# Editing an antibody Fv against acyl-CoA thioester hydrolase

Target, acyl-CoA thioester hydrolase from Pseudomonadota: MSGPVANFFSWPVRVYWEDTDAGGIVYYANYLKFMERARSEWLRALGIEQGPLQRDHGLMFVVVDAASHFQRPARYGDLLHVSCEIEKWTKVSLTFRQEITRTTEASDRELLVTGTVRVACLDATKFRPRALPDSLVQQMTVSGES

Starting heavy (HC) and light (LC) chains, each numbered sequentially: VH: EVKLHQSGAELVNPGASVKISCKAPGYNFISNTIEWVKQRPGHGLEWIGEIRMSTGTTNYNEKFKDKATFTADTSSNTAYMQLSSLTSDDSAVYYCAKRKAAYWGQGTTVTVSS VL: DIELTQSPSSMYASLGERVTITCKASQDIYYNLNWFQQKPGKSPKTLIYHARRLADGVPSRFSGSGSGQDYSLIISSLEFEDMGIYYCLQYADYPYTFGGGTKLELK

Predicted complex (target, then binder):
Amino acid sequence: MSGPVANFFSWPVRVYWEDTDAGGIVYYANYLKFMERARSEWLRALGIEQGPLQRDHGLMFVVVDAASHFQRPARYGDLLHVSCEIEKWTKVSLTFRQEITRTTEASDRELLVTGTVRVACLDATKFRPRALPDSLVQQMTVSGES
Amino acid sequence: EVKLHQSGAELVNPGASVKISCKAPGYNFISNTIEWVKQRPGHGLEWIGEIRMSTGTTNYNEKFKDKATFTADTSSNTAYMQLSSLTSDDSAVYYCAKRKAAYWGQGTTVTVSS
Amino acid sequence: DIELTQSPSSMYASLGERVTITCKASQDIYYNLNWFQQKPGKSPKTLIYHARRLADGVPSRFSGSGSGQDYSLIISSLEFEDMGIYYCLQYADYPYTFGGGTKLELK
Repeated sequence: MSGPVANFFSWPVRVYWEDTDAGGIVYYANYLKFMERARSEWLRALGIEQGPLQRDHGLMFVVVDAASHFQRPARYGDLLHVSCEIEKWTKVSLTFRQEITRTTEASDRELLVTGTVRVACLDATKFRPRALPDSLVQQMTVSGES
Repeated sequence: EVKLHQSGAELVNPGASVKISCKAPGYNFISNTIEWVKQRPGHGLEWIGEIRMSTGTTNYNEKFKDKATFTADTSSNTAYMQLSSLTSDDSAVYYCAKRKAAYWGQGTTVTVSS
Repeated sequence: DIELTQSPSSMYASLGERVTITCKASQDIYYNLNWFQQKPGKSPKTLIYHARRLADGVPSRFSGSGSGQDYSLIISSLEFEDMGIYYCLQYADYPYTFGGGTKLELK
């Protein structure tokens, strides 16, 4: 289904009526939900399941900062593409850069929303920041089979 | 393939200012952070600073904070760097690049004459 | 400022040889490191980002390794087109800084 997780990950989202106000414009908070889905699917594409990670390794991810800039609205029926890219690492966190685009009738991509989301790695038992395991970081940074 | 296009070479007098442009087609430019880099022969690469196009947020290397000023024009998808009070030490090739520098601009040579 | 020390500053290597270039940071940079190649008269080209991730269109003979303060760029089998200058860049903390470069020449 999705291509290899290389330099740029993108997840498709169709806008349904449930995502919009009465006028068919996506309610702004729902863009954050679309971004979360993309981050979750990015991890899944890398073979990282968040449930097992917490249950078996005591490690969880929590959003600690989110910033968005809204350029243009998405509308009912739009096919959106939500990107996911790591901007920066720290010992205990990841900063994602995410973009939401739609494909126009001319087959151009139109930018709708940008976001920067910082996610902390926590010890699931103590709810304190903890270091990302080196093996997990390596898994997130390996460029395929080569 | 270079996706960023920079303005052409500049020959300028000491004490003058110059404004270098950096433009890319399409939506990706406005959502990116544009890095500015200086290269002089024998001096390697120096990071001048960056501007996030969507918000106008800047971060300057302290060495260049009184030398360089970044601006952005989102309507034209263009980032600018102005260099002021030029001296011979400012003669260099200046690059713009997208954040993480996947592909760099072609470079703009600035020559400060006497 | 975080200093990056590249080694060696220059080297000669034969075609087919395995080449390793190192970049040592003055503090832990947590994989926030890119590798670039610059050929004479050209702008730099990204080879590796996030310390280990191969950029699109870059041959698989290039790879990155390391962690903490110690990072390496590896060319598994040197080819003629690999001649040039190689730089590392850290983006763990402001100001971002480059290594001094490694000039790679054919023996």

Every structure and binding effect described here is computed, not measured.

## LC Y to W at position 30, N to S at 32, A to T at 55

Problem: How do these CDR-L1 and CDR-L2 edits fare against the starting design?

Solution: Predicted binding is far weaker. Originally, LC Y30 rests against target T90 and K91, LC N32 hydrogen-bonds to the backbone of target W89, and LC A55 has no steady partner. Serine may be too short for that bond, but the mutant cannot be placed reliably.

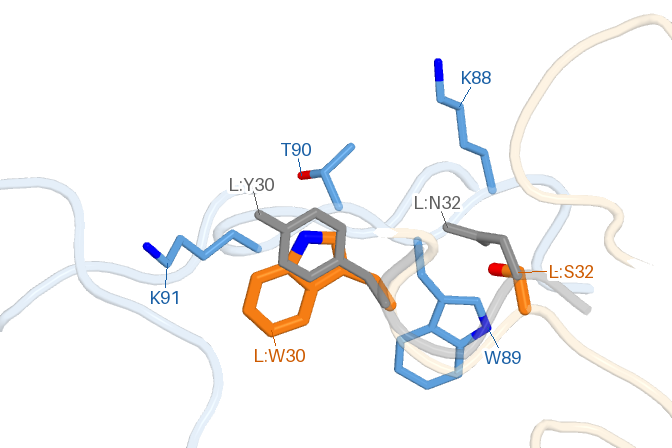
LC Y to W at position 30 and N to S at 32, old side chains gray and new orange, with target K88 through K91 in blue. Each close-up shows one of several predicted models, with close polar atoms joined by dashes; only those that persist from model to model count as bonds in the text.

## HC Y to F at position 27, K to G at 100

Problem: What follows from trimming CDR-H1 and CDR-H3?

Solution: The mutant underperforms in silico. In the incumbent, the best design so far, HC Y27 lies against target T101, R109 and L111, and HC K100 against target E87. Losing lysine beside an acid may matter, though the new pose is uncertain.

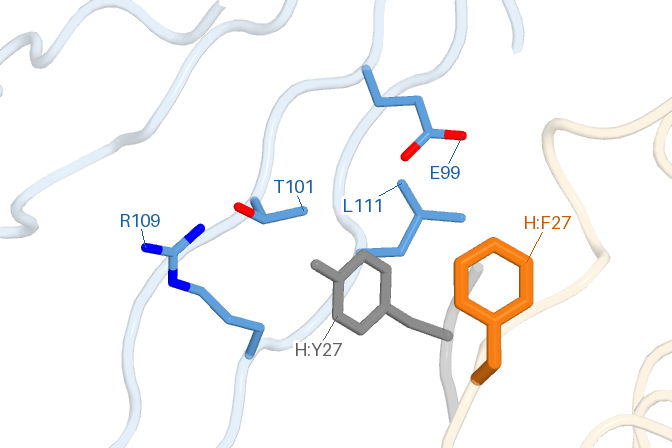
HC Y to F at position 27, overlaid on the incumbent's pose, with target T101, R109 and L111.

## LC Y to L at position 31

Problem: What does leucine do here in CDR-L1?

Solution: It is predicted to impair binding severely. LC Y31 leans on target V137, and without it no dependable pose emerges. Hydrophobicity alone seems insufficient, suggesting a role for the ring or hydroxyl.

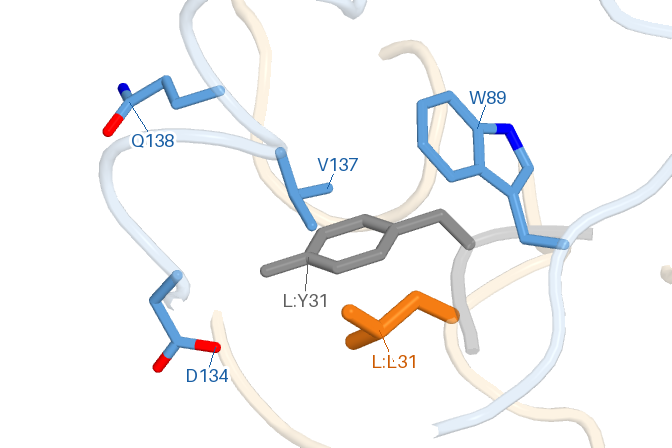
LC Y to L at position 31, with target W89, D134 and V137.

## LC R to F at position 53

Problem: How does a ring compare with a charge in CDR-L2?

Solution: The mutant is inferior by the score. LC R53 only grazes target N7, F8, T141 and S143. Phenylalanine may suit these mostly polar surroundings poorly, but its placement is unresolved.

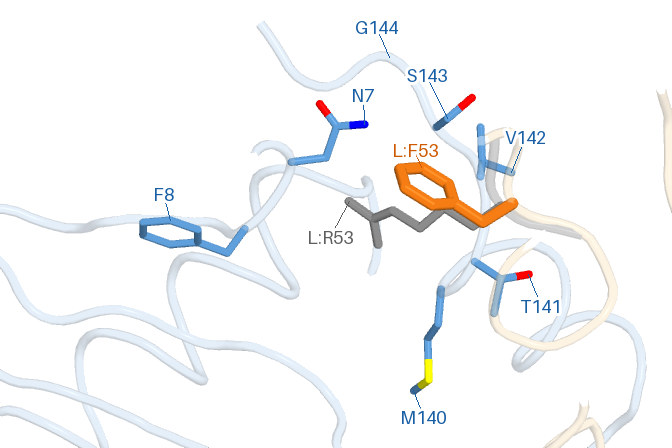
LC R to F at position 53, with target N7, F8, T141 and S143.

## HC N to T at position 28, LC R to K at 53

Problem: What comes of conservative edits in CDR-H1 and CDR-L2?

Solution: Predicted binding is stronger, and both edits are kept. LC K53 settles against target T141, while HC T28 gives up asparagine's faint contact with target E99. The slimmer lysine may fit better than arginine, although neither edit is tested alone.

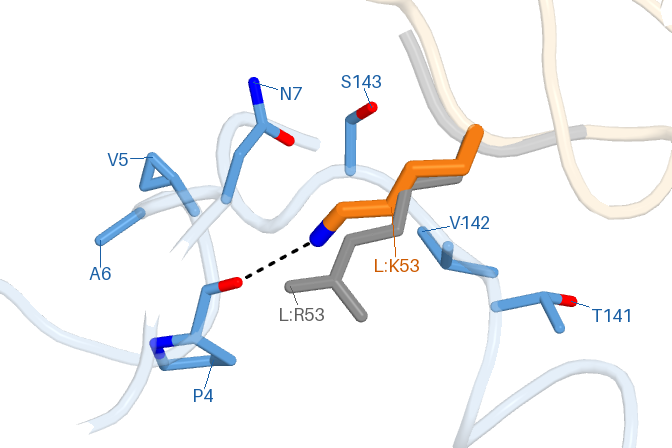
LC R to K at position 53, with target N7, T141 and S143.

## HC F to S at position 29, T to R at 33, S to A at 54

Problem: How does this CDR-H1 and CDR-H2 combination fare?

Solution: It underperforms badly in silico. In the incumbent, HC F29 has no stable contact, HC T33 hydrogen-bonds to target R97, and HC S54 skims target H69, Q71 and T114. The mutant lacks a trustworthy pose. Its new arginine may crowd positive charge near target R97, where HC R52 already sits.

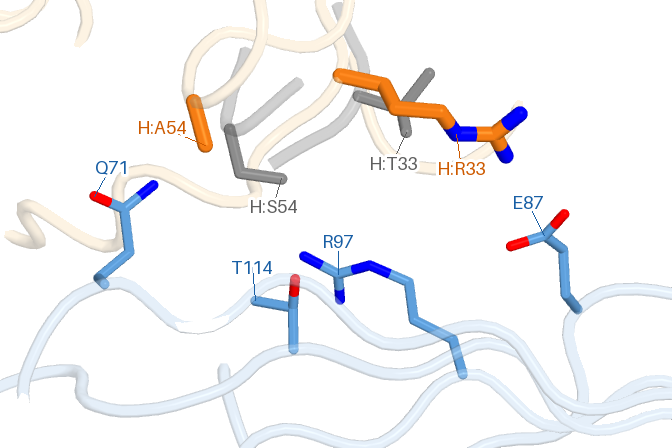
HC S to A at position 54 and T to R at 33, with target Q71, E87, R97 and T114.

## LC R to H at position 52

Problem: What does histidine do here in CDR-L2?

Solution: The mutant is less likely to bind, by the model. LC R52 rests on target Q138, which the shorter histidine only brushes. LC H50 loses target I86, and LC D56 loses its packing against target N7. New contacts from HC K100 to target E87 and LC H50 to target T141 apparently do not compensate.

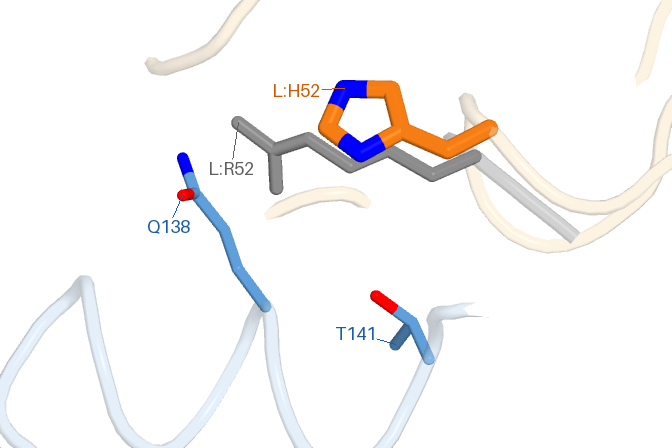
LC R to H at position 52, with target Q138 and T141.

## HC F to S at position 29, N to Y at 32, T to R at 33, R to D at 52

Problem: What happens when CDR-H1 and CDR-H2 change in both shape and charge?

Solution: The mutant outperforms the incumbent in silico and replaces it. The pose shifts. HC R33 takes over the salt bridge to target E87 from HC R52, and HC D52 pairs with target R97. HC Y32 meets target L111, while HC S29 grazes target E99 and R109.

HC S29 and R33 also appear in an earlier losing mutant, so context matters. Plausibly, the aspartate offsets repulsion between HC R33 and target R97.

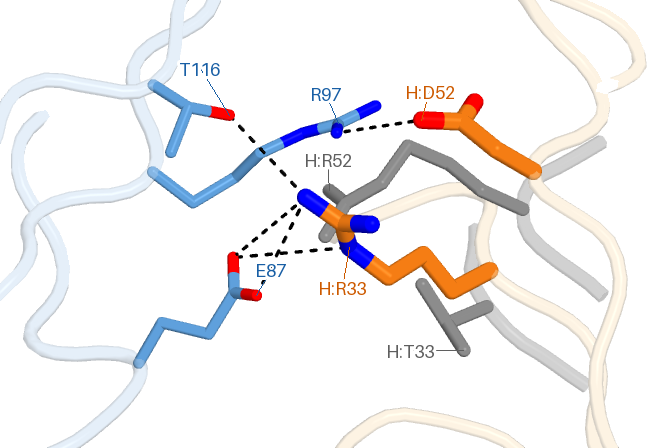
HC T to R at position 33 and R to D at 52, with target E87, R97 and T116.

## HC S to R at position 31, LC Y to F at 30, Y to P at 31, Y to H at 49

Problem: How do these CDR-H1, CDR-L1 and framework edits combine?

Solution: Predicted binding is much weaker. The incumbent's LC Y31 hydrogen-bonds to target D134 and contacts target V137. Proline cannot make that bond, and the leucine result makes this edit a suspect. However, no reliable pose forms, and other contacts are also at stake: HC S31 near target R97, LC Y30 with target K91, and LC Y49 with target N7.

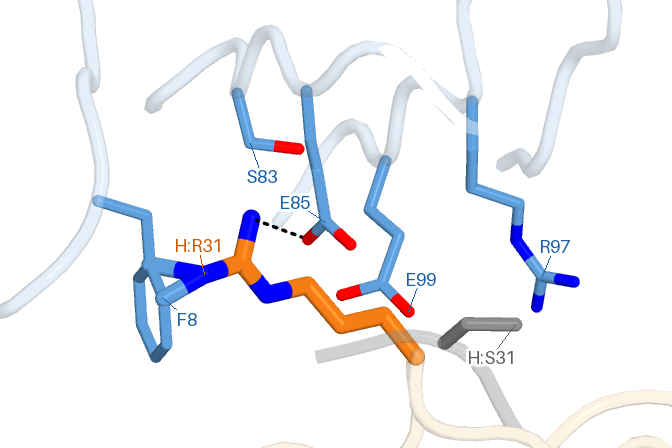
HC S to R at position 31, with target E85, R97 and E99.

## HC I to T at position 34, LC Y to D at 30, R to L at 52

Problem: What results from these edits in CDR-H1, CDR-L1 and CDR-L2?

Solution: The mutant is superior by the score, and all three carry forward. LC D30 trades tyrosine's packing for a salt bridge with target K91, which LC D28 now also engages. LC L52 sits against target Q138, which arginine by now only skims. HC position 34 has no steady contact either way. Charge pairing and closer packing may both contribute.

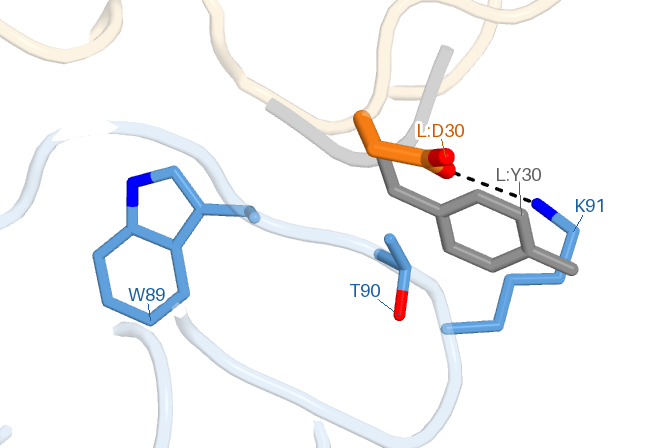
LC Y to D at position 30, with target W89, T90 and K91.

## LC Y to I at position 49

Problem: How does isoleucine fare at this framework site?

Solution: It is predicted to improve binding and is kept. Packing moves from target A6 to N7, and LC K53 also loses target A6. The smaller side chain may accommodate this loop better, but the contacts offer no clear explanation.

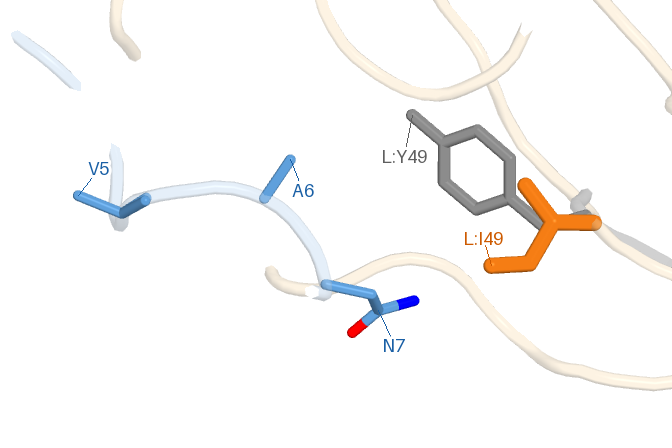
LC Y to I at position 49, with target V5, A6 and N7.

## HC S to G at position 31

Problem: What does removing this CDR-H1 side chain do?

Solution: By the model, the mutant is more likely to bind, so it becomes the incumbent. Glycine, like serine, scarcely reaches target E99, but HC R99 gains a salt bridge to that residue. Extra room or backbone freedom may allow the pairing.

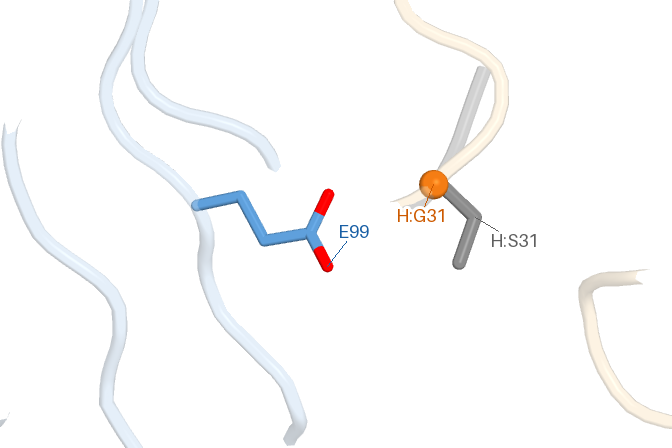
HC S to G at position 31, with target E99.

## HC Y to Q at position 32, R to A at 33, S to T at 54, LC A to G at 55

Problem: Where do these CDR-H1, CDR-H2 and CDR-L2 edits lead?

Solution: The mutant is inferior by the score. HC Q32 exchanges tyrosine's contacts with target E99 and L111 for a hydrogen bond to target E85. HC A33 loses the salt bridge to target E87, HC T54 loses hydrogen bonds to target H69 and T114, and LC G55 no longer grazes target N7. These losses probably outweigh new contacts at HC positions 29 to 31.

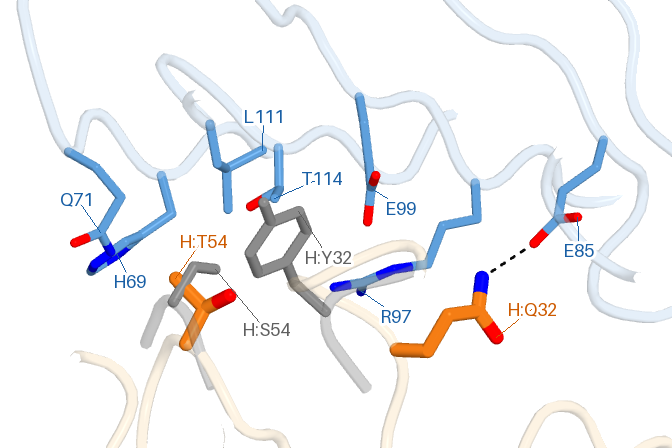
HC S to T at position 54 and Y to Q at 32, with target H69, E85, E99 and L111.

## HC G to L at position 31, Y to F at 32, D to W at 52, LC D to Y at 28

Problem: What do more hydrophobic residues bring to CDR-H1, CDR-H2 and CDR-L1?

Solution: They are predicted to impair binding greatly. The salt bridges from HC D52 to target R97 and LC D28 to target K91 become impossible. HC L31 may crowd target E99, while HC F32 keeps the ring that meets target L111. Without a credible pose, the cause stays uncertain.

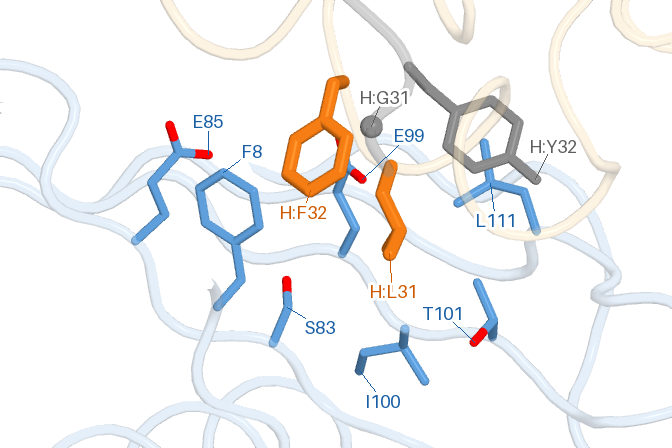
HC Y to F at position 32 and G to L at 31, overlaid on the incumbent's pose, with target E85, E99 and L111.

## What this target wants

The best design is the incumbent established by HC S to G at position 31: VH: EVKLHQSGAELVNPGASVKISCKAPGYTSIGYRTEWVKQRPGHGLEWIGEIDMSTGTTNYNEKFKDKATFTADTSSNTAYMQLSSLTSDDSAVYYCAKRKAAYWGQGTTVTVSS VL: DIELTQSPSSMYASLGERVTITCKASQDIDYNLNWFQQKPGKSPKTLIIHALKLADGVPSRFSGSGSGQDYSLIISSLEFEDMGIYYCLQYADYPYTFGGGTKLELK

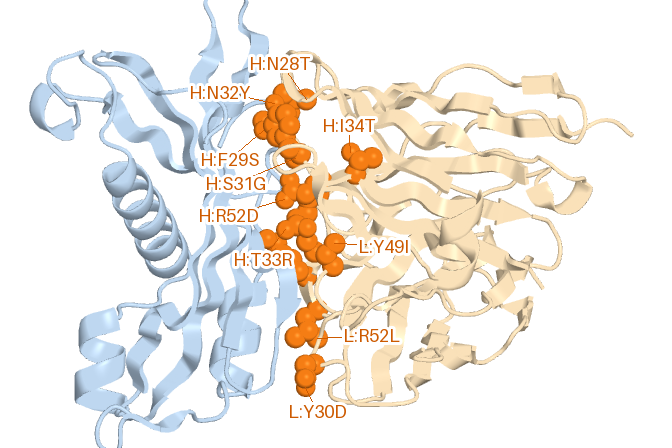
The final complex, with target pale blue, binder pale orange and side chains differing from the start as orange spheres.

Its predicted binding is far stronger than the starting design's, and its interface is modelled with confidence.

The predictions favor matched charges: HC R33 for target E87, HC D52 for target R97, HC R99 for target E85 and E99, and LC D28 and D30 for target K91. They favor tyrosine at LC position 31, which joins LC N32 and H50 around target W89. HC Y32 supplies a ring against target L111, and HC S54 a hydroxyl for target T114. Glycine at HC position 31 and isoleucine at LC position 49 each help as single edits, whereas LC L52 and K53, both against target T141, are supported only in combinations.

The predictions disfavor replacing LC Y31, or placing histidine at LC position 52 or phenylalanine at 53. More tentatively, they argue against bulk at HC position 31, unbalanced positive charge near target R97, and swapping salt-bridging acids for aromatics.